A nanobody against a FabA/FabZ dehydratase

The starting design was a 118-residue nanobody that set all three of its binding loops, the CDRs, against a patch of strands, helix and loops on its target. That target was a beta-hydroxyacyl-(acyl-carrier-protein) dehydratase, FabA/FabZ, from Planctomycetota. Every structure and binding effect described here was computed, and none was measured.

The target sequence: MRWFWIDRFIEFERGRRAVALKCVSMAEEQIDDYCPGNPFMPHSLIIEGLAQTAGLLIGESGGFEARVVLAKVSKAVFHRMAMPGDQLRYTAALQSVSKDGAIANCTSHIGDQLQAEVDLMFAFLDDRFPSGPLFEPAEFVVLCHSFGMYDVGKTETGEPIQLPKFYQDAQTAALATYSEERPKSSVVVEPSATTAGASSSS

The starting nanobody: QVKLEESGGGLVQAGGSLRLSCAASGRSVNFFTNGWFRQTPGKERELVAAIKIIGGKTHYADSVKGRFTISRDNAKSTVYLQMNSLKPEDTAVYYCAAKSGGSEEYYWGPGTQVTVSS

Predicted structure:
């Protein structure tokens, strides 16, 4: 199972903030696990969606030089439940960065109503924490691309964030192969993004 | 708008020391790479020192190694260049520079004059 708790980015400002959406659907398995006739999005999975929003912001802003992992939830205040049919709007603001980690201040809204306030502390896993290849930058790029970040992302100077060349080259080669060997089936096997690429979920 | 602003430049005798500071004002942006560059008239800007925030890794031009130290105060988001054992050839306009890891271009301050008299 993929561990995606955001649907897409609608704003992304390198070094500063990001905004992502999560639509709550009755078809999602976590909705059925609680109380029949009383479906809702669990608060812990809202925190996970906020962590993925902030973690990808921090990761991209740092140039994907280290794996970004959630270290602590230092504040979590929920003002209302999220239910099927709601659209959660996650805002993550990068408060500070140090050599060892980062702090993000996050909110969740449904329309104009504040739904949650969550403060997150992230740690950097770099070459000081060896355990094989520490992280693969390509995995973060795939996640950012899948979430539409490159359609909306802006640099510190307001220029569009460019999709890295290595990913463009891989994408071009894959499209050429697909066009030549177009399968009758649309089944595609992709790397798991929930463990290695979704830094906010760790 | 983000503005980078250098301070601490001036006139100093050879063998002396100066400490340059760079602060950001305006829109709050967290830069992940900071640097100092210098330029003498008629020459290209040259990298003097850089620091990557993640891991705290530093880099120095060979001409300043052992004499200059770059550092950052995370609480103030201020970058420093400690310049010791100054030589007349260190005379230049010094520029603060910053970027995120994914950017190819630095964001620049207006520069501060450093003059080392012999």
């Amino acid at each position: 199972m993929r561990w995606f708790w955001i649907d897409r980015f609608i704003e992304f400002e390198r070094g500063r903030r990001a905004v992502a959406l999560k639509c709550v659907s009755m078809a999602e398995e976590q909705i059925d696990d609680y109380c029949p006739g009383n479906p809702f999005m669990p608060h812990s999975l809202i925190i996970e969606g906020l962590a993925q929003t902030a973690g990808l912001l921090i990761g991209e802003s740092g140039g994907f030089e280290a794996r970004v992992v959630l270290a602590k939830v230092s504040k979590a205040v929920f003002h209302r439940m999220a239910m099927p049919g709601d659209q959660l709007r996650y805002t993550a603001a990068l408060q500070s960065v140090s050599k060892d980690g980062a702090i993000a201040n996050c909110t969740s809204h449904i329309g104009d109503q504040l739904q949650a306030e969550v403060d997150l502390m992230f740690a950097f896993l770099d070459d000081r924490f060896p355990s094989g290849p520490l992280f693969e930058p390509a995995e973060f790029v795939v996640l950012c691309h899948s979430f539409g970040m490159y359609d909306v992302g802006k640099t510190e100077t307001g220029e569009p964030i460019q999709l890295p060349k290595f990913y463009q080259d891989a994408q071009t080669a894959a499209l050429a192969t697909y066009s030549e060997e177009r399968p009758k089936s649309s089944v595609v096997v992709e790397p798991s993004a929930t463990t290695a690429g979704a830094s906010s979920s760790s | 708008q983000v503005k980078l602003e250098e301070s601490g430049g001036g006139l100093v005798q050879a063998g002396g020391s100066l400490r340059l500071s760079c602060a950001a004002s305006g829109r709050s942006v967290n830069f992940f790479t900071n640097g100092w560059f210098r330029q003498t008239p008629g020459k290209e800007r040259e990298l003097v020192a850089a620091i990557k925030i993640i891991g705290g890794k530093t880099h120095y031009a060979d001409s300043v190694k052992g004499r200059f130290t770059i550092s950052r105060d995370n609480a103030k988001s201020t970058v420093y260049l400690q310049m010791n054992s100054l030589k007349p050839e260190d005379t230049a306009v010094y520029y603060c520079a910053a970027k995120s890891g994914g950017s190819e271009e630095y964001y620049w301050g207006p520069g501060t004059q450093v003059t080392v008299s012999s």

In CDR1, R27 formed a salt bridge with target E13, N30 hydrogen-bonded to the backbone of target G15 and L94, and F32 lay against target S61, G62, L94 and V97. In CDR2, K52 paired with target E65, and G55 made a backbone hydrogen bond with target K99. CDR3 reached target R14, S61, E156 and T157. Each variant was made from the best design so far and compared with it.

The first variant, F32→N, was predicted to bind worse. The small, polar asparagine only grazed target S61, G62 and E156, giving up the ring's contacts with L94 and V97. The nanobody shifted, and its N30 lost the backbone bond to target G15. Leaving that hydrophobic patch without a replacement ring probably contributed.

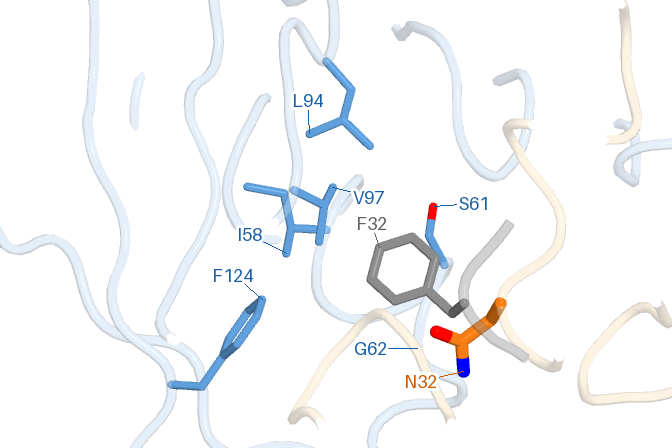
F32→N, with the old side chain gray, the new one orange, and target residues including S61, G62, L94 and V97 blue. Throughout, dashed lines are the polar contacts of just the one model drawn; the discussion ignores those that don't recur across predictions.

In CDR3, G102→M was expected to reduce affinity sharply. The glycine had just brushed target G63, and the variant could not be placed reliably. A long side chain may have been hard to fit in this pose.

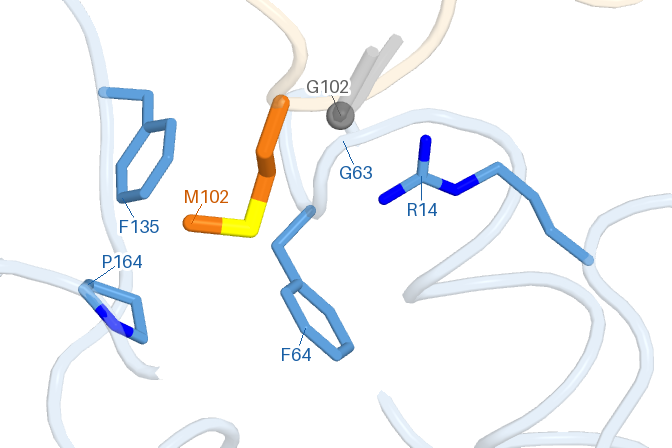
G102→M near target R14, G63 and F64.

The CDR1 pair N30→F/F31→L was predicted to destabilize the complex. F30 kept the backbone bond to target G15 and spread along target L94 to V97, while L31 still touched target E156. However, the asparagine's side-chain hydrogen bonds disappeared, and binder F32 lost target L94. Neither change could be blamed alone.

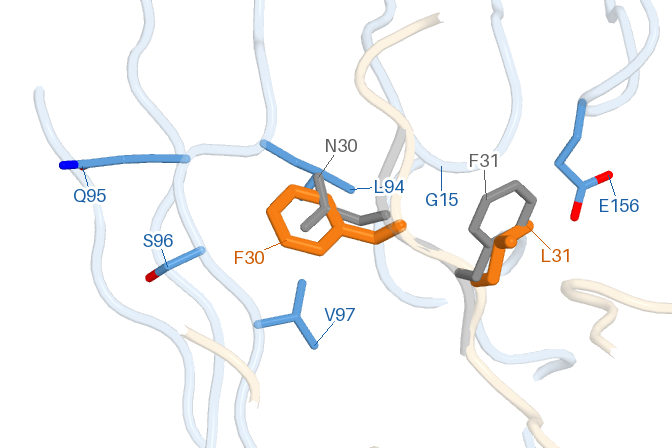
N30→F/F31→L beside target G15, L94, V97 and E156.

With R27→E/F31→M, predicted binding was far worse. No dependable pose emerged. Glutamate would face the like charge of target E13, formerly the arginine's partner, although removing the ring beside target E156 may also have mattered.

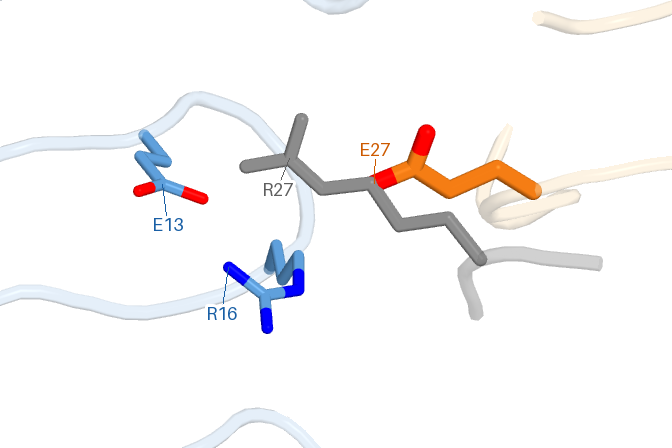
R27→E with target E13 and R16.

R27→Y/S28→D/S103→D/Y107→F, spanning CDR1 and CDR3, was expected to reduce affinity greatly. It removed the charge that paired with target E13 and the serine that hydrogen-bonded to target R14. The resulting arrangement was uncertain, and the effects could not be separated.

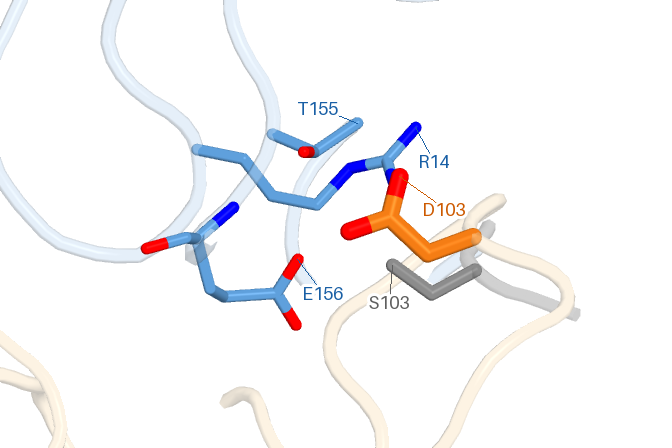
S103→D, laid onto the earlier pose, near target R14, T155 and E156.

Strong destabilization was predicted for S28→M/F32→H. S28 had scarcely met target R16, whereas F32 had covered target L94 and V97. The more polar histidine may have suited that surface poorly, but there was no trustworthy pose to confirm it.

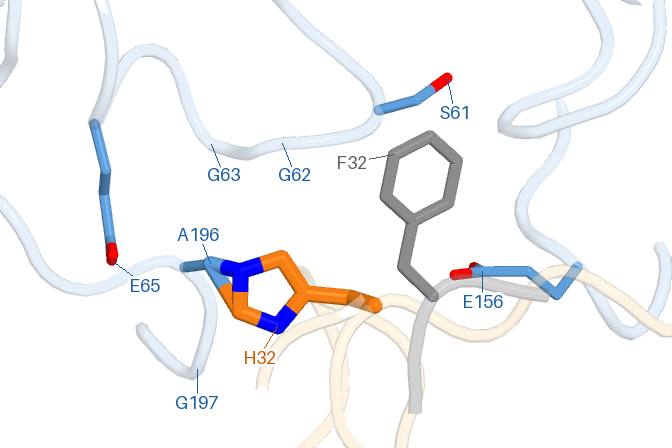
F32→H near target S61, G62 and E156.

R27→L/N30→K/F31→S/F32→L was predicted to bind much worse. CDR1 lost its salt bridge to target E13, its hydrogen-bonding asparagine and both aromatic rings at once, and the nanobody found no clear placement.

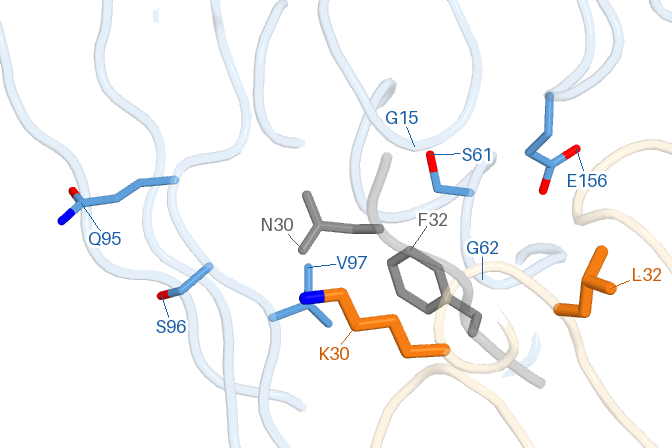
N30→K/F32→L among target G15, S61, G62 and V97.

In CDR3, S100→G was expected to enhance affinity. Glycine kept the backbone hydrogen bond to target E156 and gave up the serine's packing against target R14. Those contacts did not explain the gain, though dropping the side chain may have let the loop settle more easily. This became the best design so far.

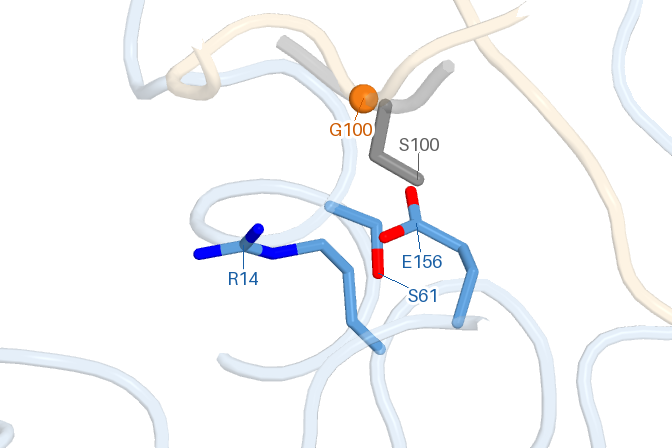
S100→G with target R14, S61 and E156.

On that background, F32→Y/I53→F/G55→Y/S103→A was predicted to destabilize the complex severely. S103 had been only a glancing neighbor of target R14 by then, but the other changes added bulk near target V97, S98 and K99. Crowding was a plausible cause, though the pose was unresolved.

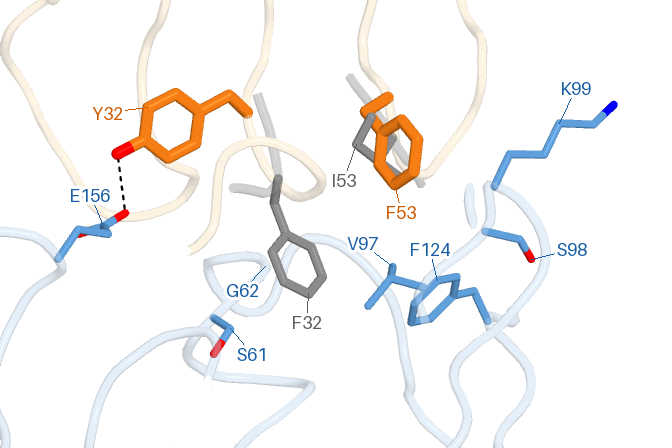
F32→Y/I53→F near target G62, V97, S98 and K99.

For F31→V/G55→S, the prediction was much worse binding. Valine offered less surface to target E156, and serine may have constrained the backbone that bonded to target K99. Without a reliable structure, both ideas remained guesses.

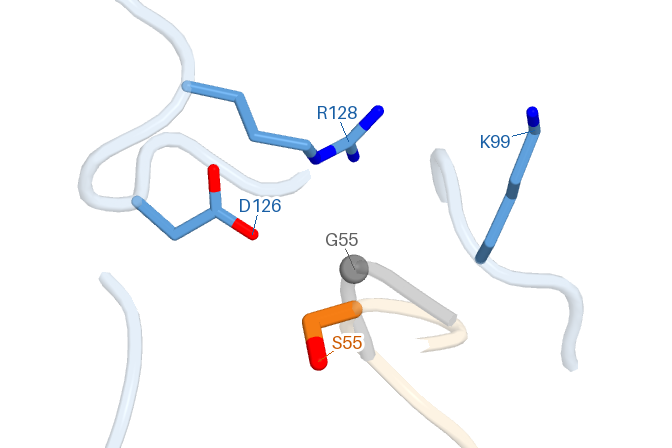
G55→S, laid onto the earlier pose, near target K99, D126 and R128.

S28→T, in CDR1, was expected to reduce affinity steeply. The serine had only skimmed target R16, and threonine adds just a methyl group, yet no convincing pose remained. The contacts offered no explanation.

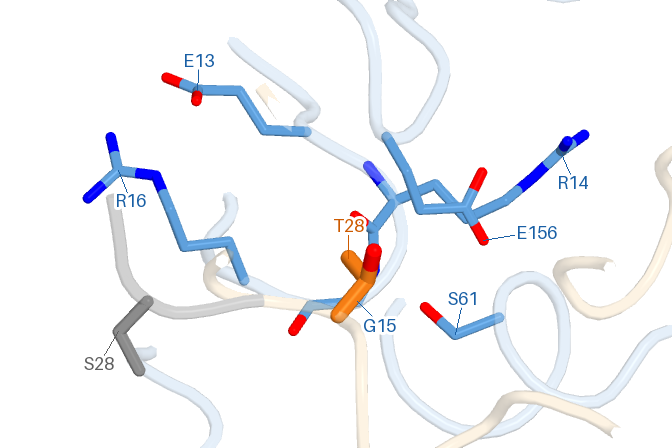
S28→T, laid onto the earlier pose, near target G15, R16 and E156.

S28→T/N30→F/I53→V/G55→K was predicted to stabilize the complex. F30 lay along the target strand from L94 to V97, and K55 preserved the backbone bond to target K99. The smaller V53 kept target V97 but released S98, while framework residue N74 gained packing and a backbone bond with target V97. A closer fit along this strand may have been responsible. All four changes were carried forward, including T28, which had fared badly alone, and F30, previously part of a losing pair. Their value apparently depended on the surrounding sequence.

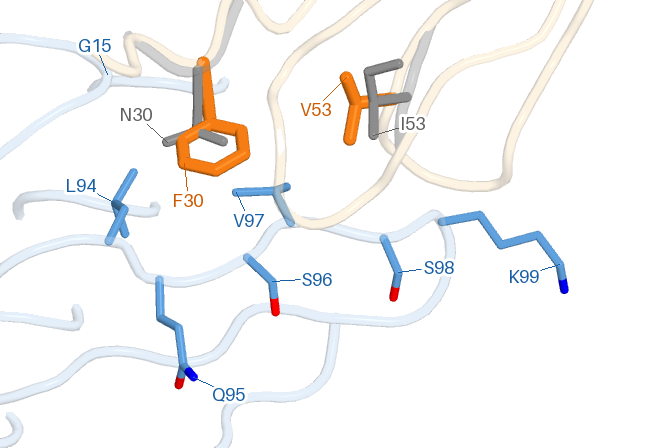
N30→F/I53→V beside target G15 and the stretch from L94 to K99.

Next, F32→S/G102→Y was predicted to bind better. Y102 packed against target F64, an aromatic contact unavailable to glycine. S32 retained only target G62, but CDR1 rearranged: V29 took over the backbone bond to target G15, and T28 settled against target G15 and E156. F30 now covered target S61, G62, L94 and V97, the patch originally held by F32. This handover may explain why a small polar residue was acceptable at position 32 here, when F32→N had no F30 to step in. Neither change was tested alone, and both joined the best design so far.

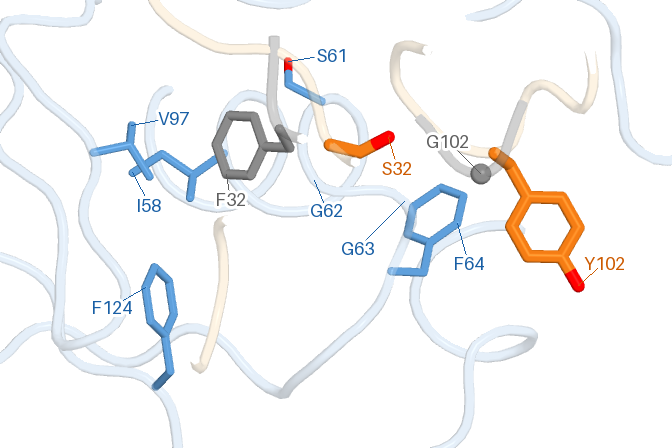
F32→S/G102→Y with target S61, G62, F64 and V97.

A large reduction in affinity was expected from F30→S. Serine could hardly replace a ring reaching from target G15 and the helix at S61 across to L94 and V97, and the nanobody's position became uncertain.

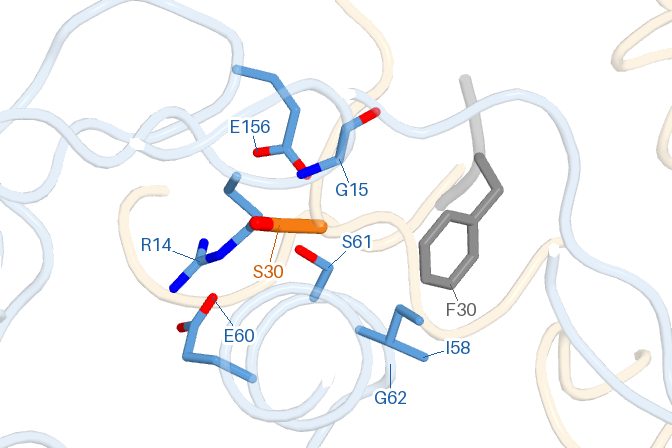
F30→S, laid onto the earlier pose, near target G15, S61 and G62.

At the same position, F30→L was predicted to bind far worse. Leucine is hydrophobic, yet it yielded no secure pose, suggesting that the patch around target L94 and V97 also needed the ring's size or flat shape.

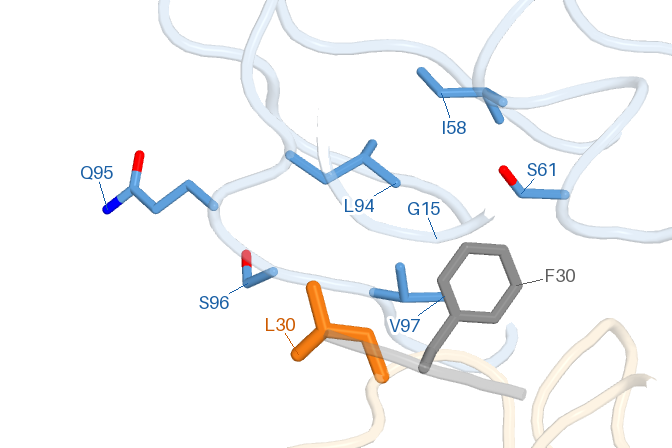
F30→L near target G15, S61, L94 and V97.

T28→H/F30→V/K55→L/G101→Y was predicted to destabilize the complex greatly. Besides removing the F30 ring, it replaced a lysine that now touched target A66 and hydrogen-bonded to the backbone of target L125. It also added bulk beside target G15 and S61. With no settled pose, any of these could have contributed.

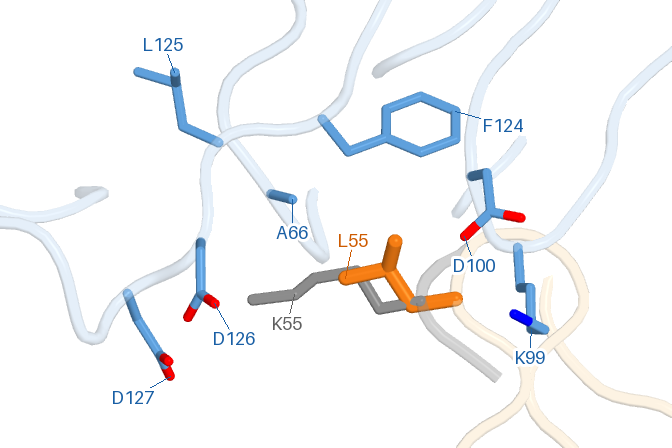
K55→L, laid onto the earlier pose, near target A66, K99 and L125.

Back in CDR3, G100→L was expected to reduce affinity markedly. The glycine's backbone had by now formed a hydrogen bond to target R14, and the leucine variant could not be positioned with confidence. Together with the serine comparison, this suggested a need for smallness or flexibility.

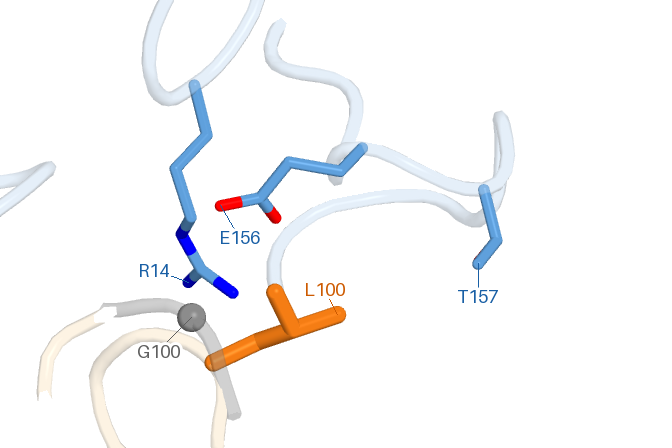
G100→L with target R14, E156 and T157.

For V53→E/Y102→K, much worse binding was predicted. Both changes put charges where uncharged side chains had packed, against target V97 and S98 in one case and F64 in the other. That probably suited these surfaces poorly, although the new contacts could not be established.

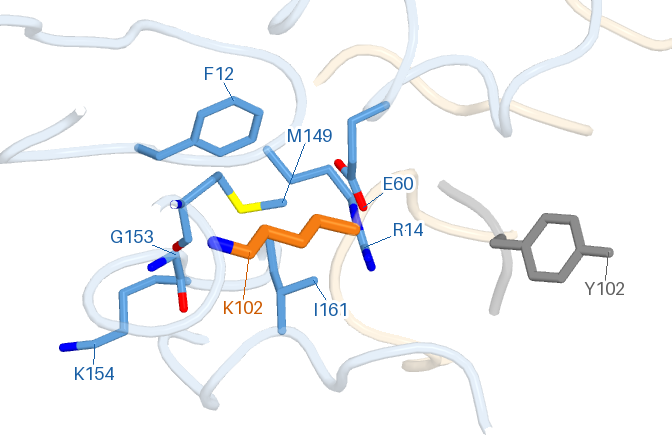
Y102→K, laid onto the earlier pose, with target residues including F12, R14 and E60.

The best design overall therefore carried S28→T/N30→F/F32→S/I53→V/G55→K/S100→G/G102→Y. It was predicted to bind far better than the start, with a confidently modelled interface.

Its sequence: QVKLEESGGGLVQAGGSLRLSCAASGRTVFFSTNGWFRQTPGKERELVAAIKVIKGKTHYADSVKGRFTISRDNAKSTVYLQMNSLKPEDTAVYYCAAKGGYSEEYYWGPGTQVTVSS

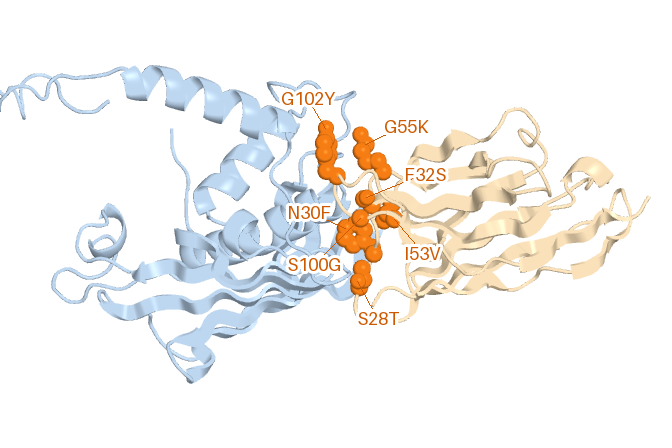
The final complex, with the target pale blue, the nanobody pale orange and the changed side chains as orange spheres.

So what did this target want? The predictions favored a phenylalanine over target S61, G62, L94 and V97, supplied first by binder position 32 and later by position 30. They also favored glycine at binder position 100. As parts of combinations, they favored a compact hydrophobic residue at 53 against target V97, a lysine at 55 reaching the backbone of target L125, and a tyrosine at 102 against target F64. Around these, the best model kept positive charges at binder positions 27 and 52, facing target E13 and E65, along with backbone bonds to target G15, S61 and K99.

The predictions argued against removing the central ring without a replacement and against adding bulk at position 100. Less directly, they disfavored losing R27 or putting charges at 53 and 102. They also favored judging changes in context, since T28 was costly alone and still belonged to the best design.